# Side-chain edits in a minibinder against YjiA

A phenylalanine, set beside a leucine in a glycine-rich loop, was the most distinctive residue of this site on the putative GTP-binding protein YjiA from Eubacterium. A 77-residue minibinder faced that loop and a nearby hydrophobic stretch with its strands and a helix.

Target sequence: MNTLPKLFLFSGFLGSGKTTLLNLTARYLTEKGYKIAMIINEAGETGVDNLYMKKKGYTVKELFGGCICCTLAQNLKEMVLDLSEHYSLEAILMEPSGTASPKALYKPLCQADYTGDSIHHISILDPLRTEMFLSVLEPLLEESLPLAEGIVQNKIDAATPEMLRFSDEIRNRFNRAAPVYRMNLLEGLSDTYCGYLDSVFSAEASS

Starting binder: GEKWIKRFKATDTHGKEYNARLTLFQDENGNWMAFLRLVSVDGTIRQIFEFPMKGVTDPQKAVELKASQIKKLIEEA

Here is the predicted structure of the unmutated complex.
């Protein structure tokens, strides 16, 4: 293995459909024959200095769509190296059990030698709640949306035209260039999103 | 450093219950930061958010207000 596996990061608030999107993406890739791993970033409390967020680790949630590997690592570099020594992975999907902000993940990713070209950050928005989310947790949007390679708008069947326009305005405000993938995840992935996934792998195979 | 903590419970529109903890603190540079931990009572959902806080003049009131706003966001989702 001479190249890092593609790294997919999924960001989104509670109830947006982040876990569903991640699972559907993993299913799509495994059905296409890609060797993937799903990992989580465990944040724990420590009593050493009362800083809740200082102790972090990574564990494998799923490998190749089923088998769970008992790998545990202190940082992302350690996790990627350990998996790469034992498997020929083509992608890693991160389901951070607690980290919604991709800014907090970029330092560990740099330590694992990832660059912007090998990091595929996907933000998911709930159009029904985007206005309220902006008013309450704007800093999370300010930190995540500019970094997104693509933005998924979920629950489009329940959203009013006004809600969809507001979500579009938020995308335009924070990341005008990012493509938007509208779907209802309960009905599966859209064709355009699947096309995006295919594109991530097709160009890199020639190099 | 000094921390201000507000714990609360919230139930979303689907009846799922969460235990939440919001921690307000200053980082190494004196910037106000918040750390939000959400754990579903059944243990199936765990989310953590880190974000800056703006305009903090009374940190106890700030953490209580933000916690109330987040609780409302969860309960109206």

In the starting model, binder strands 3 and 4 reached the loop's F13 and L14, as well as target Y52. The binder's helix lay against target M132, F133, V136 and L137.

All structures were predicted, and every outcome came from comparing those predictions rather than from measurement. Each trial made one edit to the baseline, meaning the best design up to that point.

## Trial 1: L73P

The L73P variant was built from the starting design and was predicted to be the weaker binder. L73, in the binder's helix, had nestled among target F13, M132, F133, V136 and L137. With proline there, the binder could not be placed reliably. Proline lacks both leucine's reach and a backbone amide hydrogen, so it probably harmed the packing and the helix together. Leucine stayed.

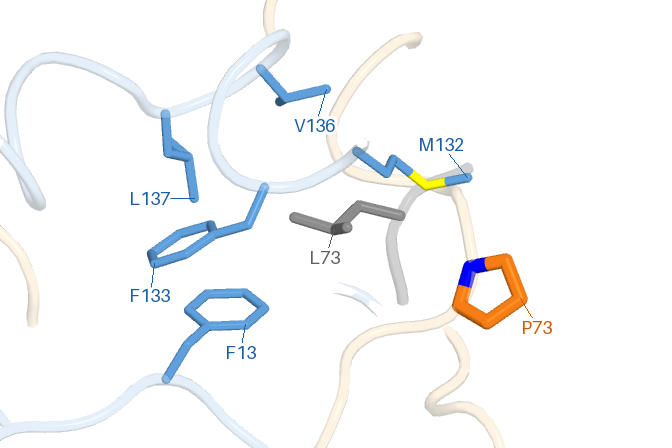
L73P overlaid on the earlier pose, with the old side chain gray, the new one orange, and target F13, M132, F133, V136 and L137 blue. Here and below, any dashes link polar atoms that lie close in one sampled model; the description keeps to bonds found in a majority of the models.

## Trial 2: I48V

Binding was evaluated for I48V, which neither helped nor hurt in the prediction. On strand 4, I48 had touched target Y52 and G98, whereas valine touched G98 and T99. Both side chains are hydrophobic and beta-branched, which suits a strand, and the exchanged contacts may have been of similar worth. The baseline kept isoleucine.

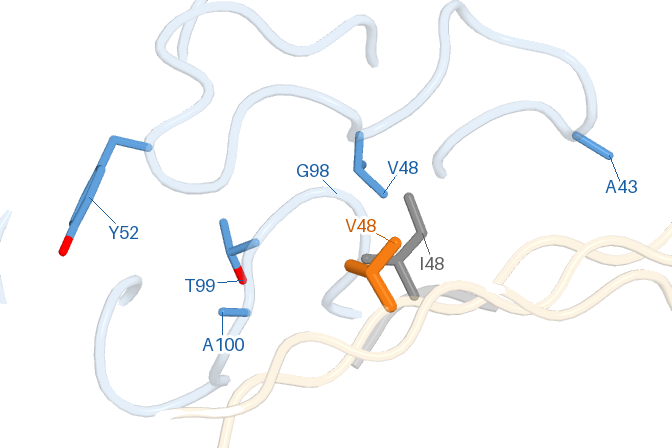
I48V beside target Y52, G98 and T99.

## Trial 3: R37E

R37E probably improved binding, according to the models. The strand 3 arginine had formed a hydrogen bond to target Y52, while glutamate found no lasting partner on the target. The contacts therefore did not explain the gain, although reversing the charge might have improved longer-range electrostatics. R37E entered the baseline.

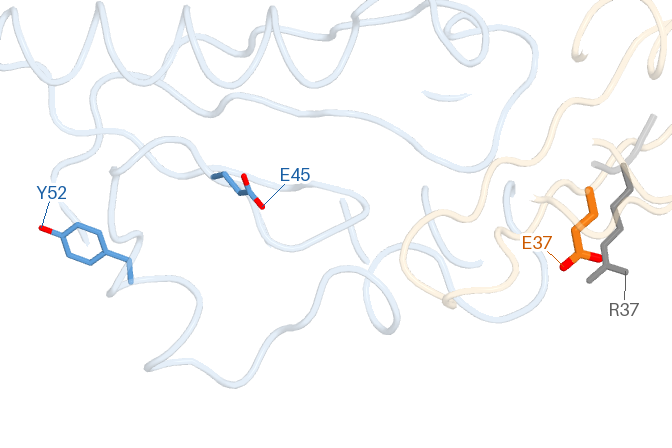
R37E with target E45 and Y52.

## Trial 4: P52F

Carrying P52F, the binder was expected to bind far worse than the baseline. P52 on strand 4 had rested against target P139, and the variant gave no trustworthy complex. A compact proline-to-proline contact may have left no room for a phenyl ring, or the binder may have needed proline's restraint on its backbone. The edit was dropped.

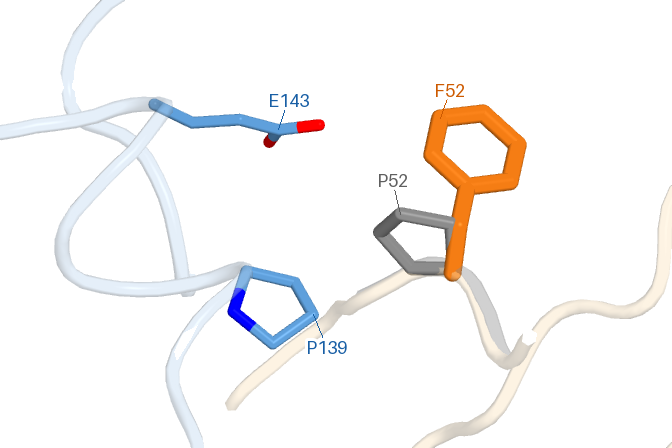
P52F superimposed on the earlier pose, near target P139 and E143.

## Trial 5: E50Y

Here E50Y was examined, and predicted binding was diminished by it. E50 on strand 4 had only grazed target A100 and L140, yet tyrosine left the binder's placement uncertain. Such light contacts offered little explanation, though an aromatic ring may have been hard to accommodate. Glutamate was retained.

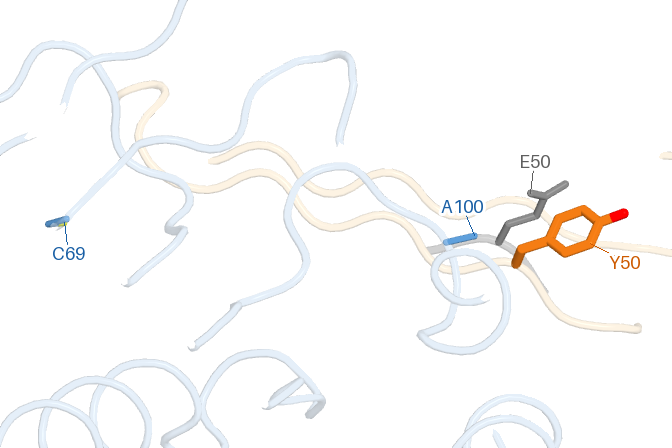
E50Y near target C69 and A100.

## Trial 6: Q47Y

The Q47Y variant's affinity was estimated to be lower than that of the baseline. In the baseline, Q47 on strand 4 had brushed target L14, K18 and S97; in the starting model it had hydrogen-bonded to the L14 backbone. Tyrosine yielded no dependable arrangement, perhaps because a rigid ring could not approach the loop as a slender, flexible amide could. Glutamine stayed.

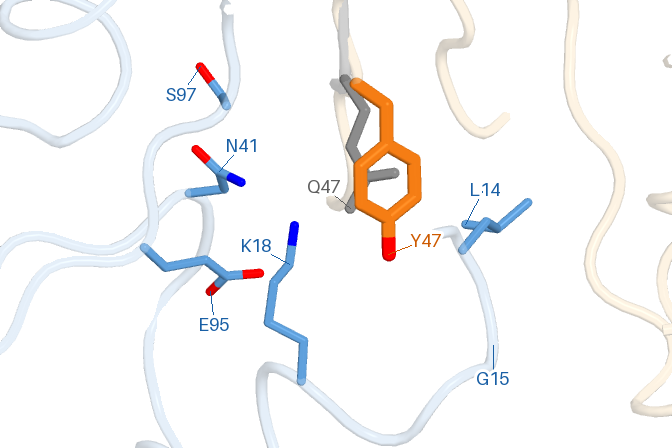
Q47Y laid onto the earlier pose, with target L14, G15, K18 and S97.

## Trial 7: K66R

Built from the baseline, the K66R variant was modelled as much the weaker binder. K66 in the helix had donated a hydrogen bond to the backbone of target V136, and with arginine the docking became unreliable. Since the positive charge was preserved, the size and geometry of lysine's tip seemed to matter. The edit was not kept.

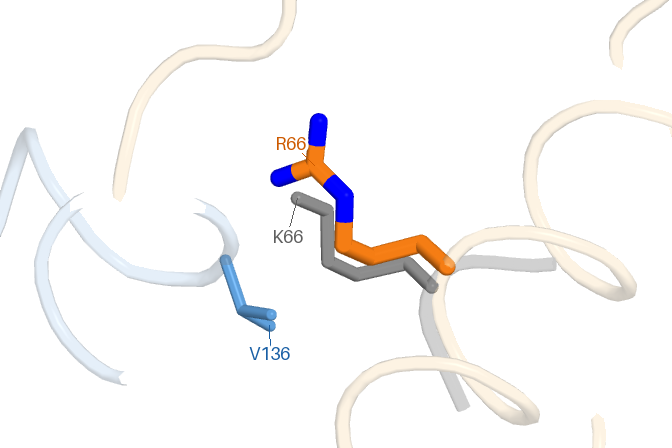
K66R beside target V136.

## Trial 8: K72F

When K72F was evaluated, it hurt computed binding. The helix residue K72 had lain against target M132, but the variant had no well-defined position on the target. Phenylalanine often packs well with methionine, so that contact did not account for the loss. A flexible, charged side chain may simply have suited the spot better, and lysine remained.

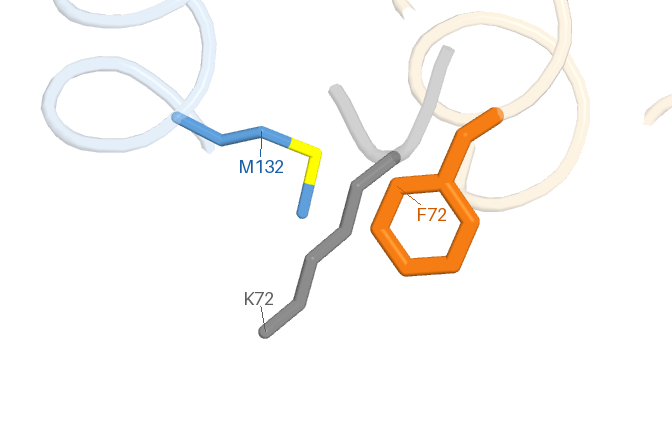
K72F next to target M132.

## Trial 9: Q69E

Q69E was predicted to impair binding severely. Q69 in the helix had leaned on target V136, and no convincing complex emerged with glutamate. The two side chains are nearly the same shape, which pointed to the cost of bringing a negative charge against a hydrophobic surface, or of losing the amide's hydrogen-bond donor. The baseline was unchanged.

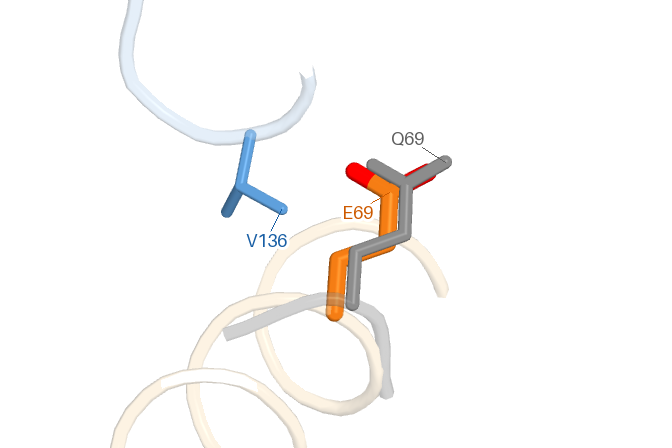
Q69E with target V136.

## Trial 10: I70F

With I70F, the binder bound far worse than the baseline in the prediction. I70, also in the helix, had packed against target L137, while the variant could not be positioned with confidence. Both residues are hydrophobic, so the likelier problem was a broad ring in a space that fitted isoleucine. The edit was set aside.

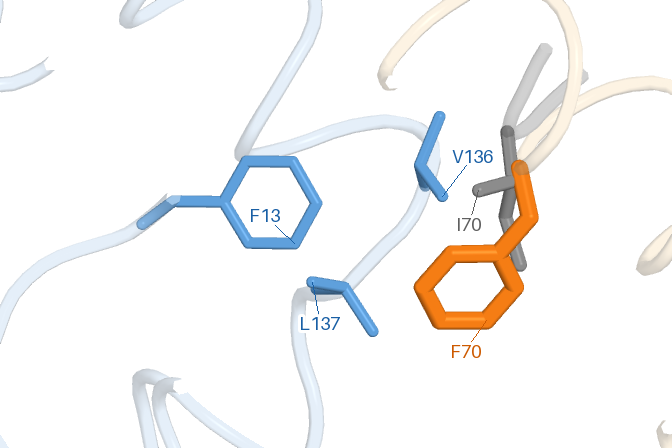
I70F among target F13, V136 and L137.

## Trial 11: F49W

This trial examined F49W, which reduced modelled binding. F49 on strand 4 had contacted target F13, A100 and L140. Tryptophan kept F13 and L140 and exchanged A100 for G12, while binder L38 gained contact with target L14. The larger ring may have crowded the loop even while touching it. Phenylalanine stayed in the baseline.

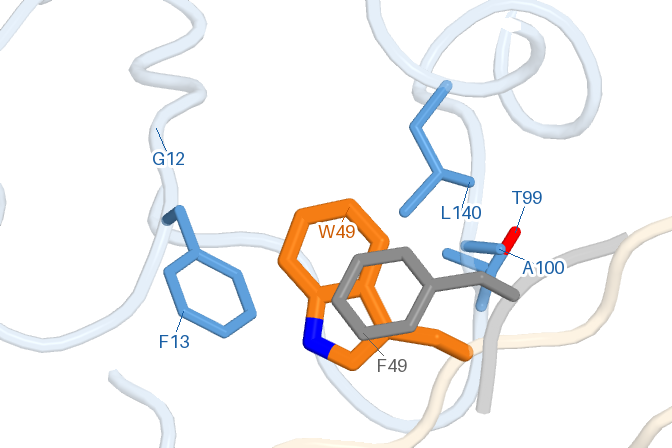
F49W with target G12, F13, A100 and L140.

## Trial 12: E50W

The estimated affinity of the E50W variant fell below the baseline's. Where E50 had skimmed target A100 and L140 from strand 4, tryptophan left the binding arrangement unresolved. Together with E50Y, this suggested that the position tolerated large aromatics poorly or benefited from its negative charge. Glutamate was again retained.

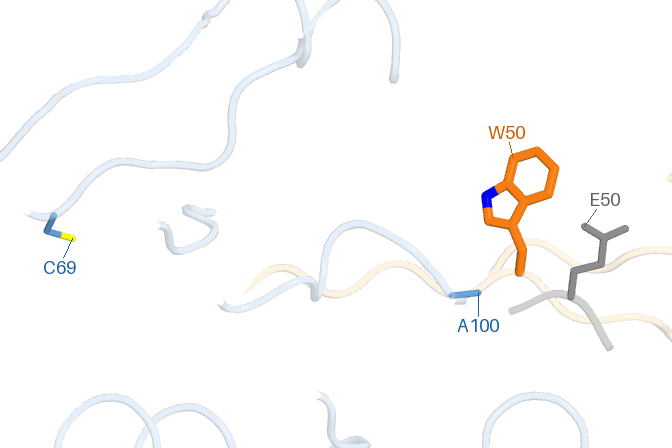
E50W near target C69 and A100.

## Trial 13: E76M

The E76M variant, made from the baseline, was predicted to be the stronger binder. Near the end of the helix, E76 had touched target M132. Methionine kept that contact and added target R129, against which binder L73 now packed too. A flexible, nonpolar side chain plausibly matched M132 and the aliphatic stem of R129 better than a carboxylate did. E76M was carried forward with R37E.

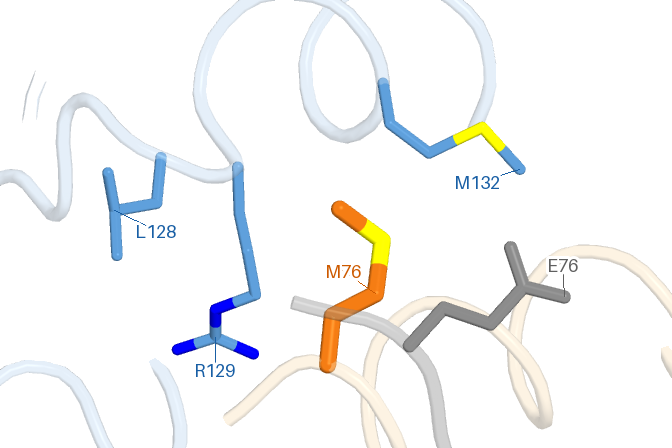
E76M beside target L128, R129 and M132.

## Trial 14: F49E

Binding was computed for F49E, and the edit helped. In the current baseline, F49 had packed against target F13 and L140, and glutamate kept only L140. Binder I74 also lost contact with F13. However, binder L36 and Q47 now met F13, and Q47 gained a hydrogen bond to the backbone of target G12.

Removing the ring from strand 4 may have let the target loop settle against other binder residues, a reading that also fitted the loss with the bulkier tryptophan. The value of the charge itself was not isolated. The baseline became R37E/F49E/E76M.

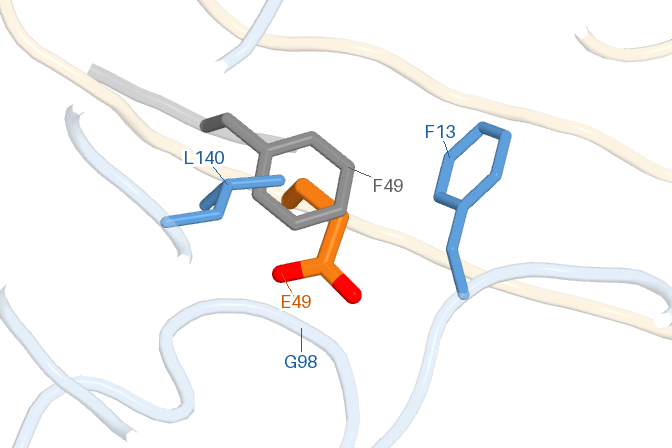
F49E with target F13, G98 and L140.

## Trial 15: L73W

L73W greatly impaired binding, as far as the models could tell. From the helix, L73 had packed against target F13, R129, M132, F133 and L137, with a backbone hydrogen bond to R129. Tryptophan exchanged L137 for target L14 and hydrogen-bonded to the R129 backbone. Elsewhere, binder L38 lost target F13, and binder Q47 lost its hydrogen bond to the L14 backbone.

The bulky indole seemed to disturb the strands' hold on the loop. As with proline, the result suggested a need for leucine's particular shape, and leucine was kept.

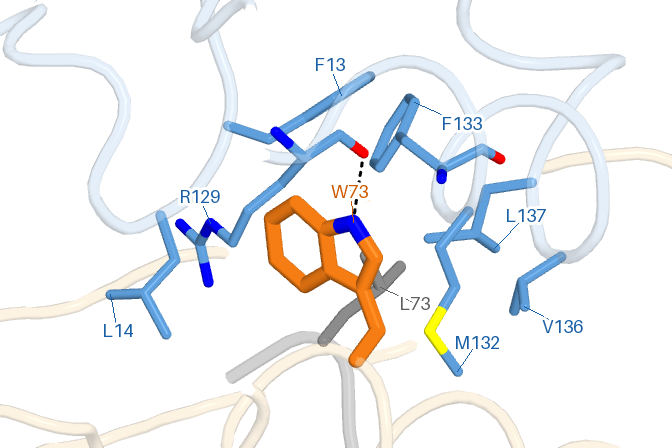
L73W among target F13, L14, R129, M132, F133 and L137.

## Trial 16: K66L

Carrying K66L, the binder was expected to bind much more weakly than the baseline. Leucine's side chain could not replace the hydrogen bond from the helix to the backbone of target V136, and no credible placement was found. Since arginine had also fared badly, the position appeared to need a donor with lysine's reach and shape. K66 remained.

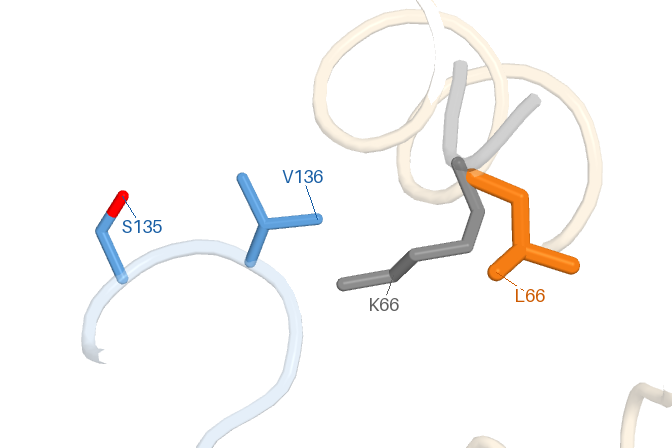
K66L overlaid on the earlier pose, beside target S135 and V136.

## Trial 17: L38I

Here L38I was examined, and predicted binding was enhanced by it. On strand 3, leucine had touched target F13, whereas isoleucine reached both F13 and L14. Binder L73 meanwhile lost its contact with target L137. Moving the branch closer to the backbone probably suited the strand and presented a better surface to the loop. The edit was kept.

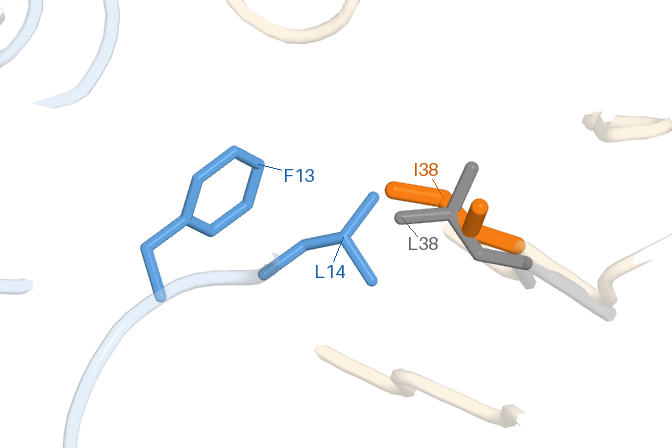
L38I against target F13 and L14.

## The resulting design: R37E/L38I/F49E/E76M

The best design of the series carried R37E/L38I/F49E/E76M. It was predicted to bind far better than the start, and its interface was modelled with confidence.

Final binder: GEKWIKRFKATDTHGKEYNARLTLFQDENGNWMAFLEIVSVDGTIRQIEEFPMKGVTDPQKAVELKASQIKKLIEMA

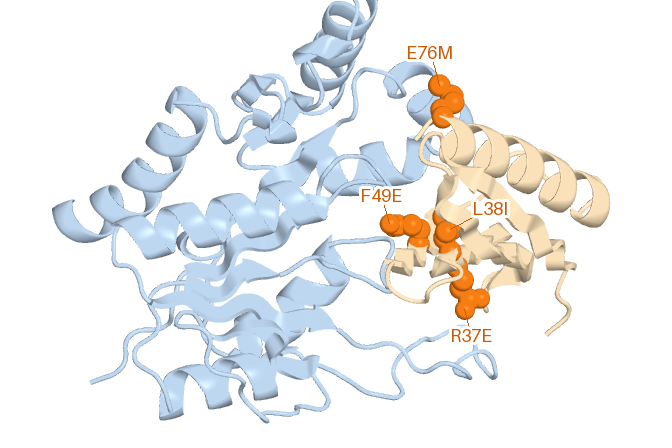
The whole final complex, with the target pale blue, the binder pale orange and the R37E/L38I/F49E/E76M side chains as orange spheres.

## What this target wants from a binder

At the target's F13 and L14 loop, the predictions favored moderately sized hydrophobic side chains around a slim polar one. Binder L36 and I38 met F13, while Y18, I38 and I74 met L14. Binder Q47 supplied hydrogen bonds to target K18 and to the backbone at G12 and L14. Nearby, isoleucine and valine served about equally at binder position 48, and glutamate was preferred to aromatics at 49 and 50 and to arginine at 37.

Along the target stretch from R129 to L140, the models favored a close fit. In the binder's helix, that meant lysine at 66 to reach the target V136 backbone, neutral glutamine at 69, isoleucine at 70, lysine at 72, leucine at 73 and methionine at 76. Binder F51 and the compact P52 completed the cover around target P139.

The predictions argued against proline at binder position 73, a negative charge at 69, and replacing K66 even with arginine. Most consistently, they disfavored added aromatic bulk, which lowered predicted binding at positions 47, 49, 50, 52, 70, 72 and 73.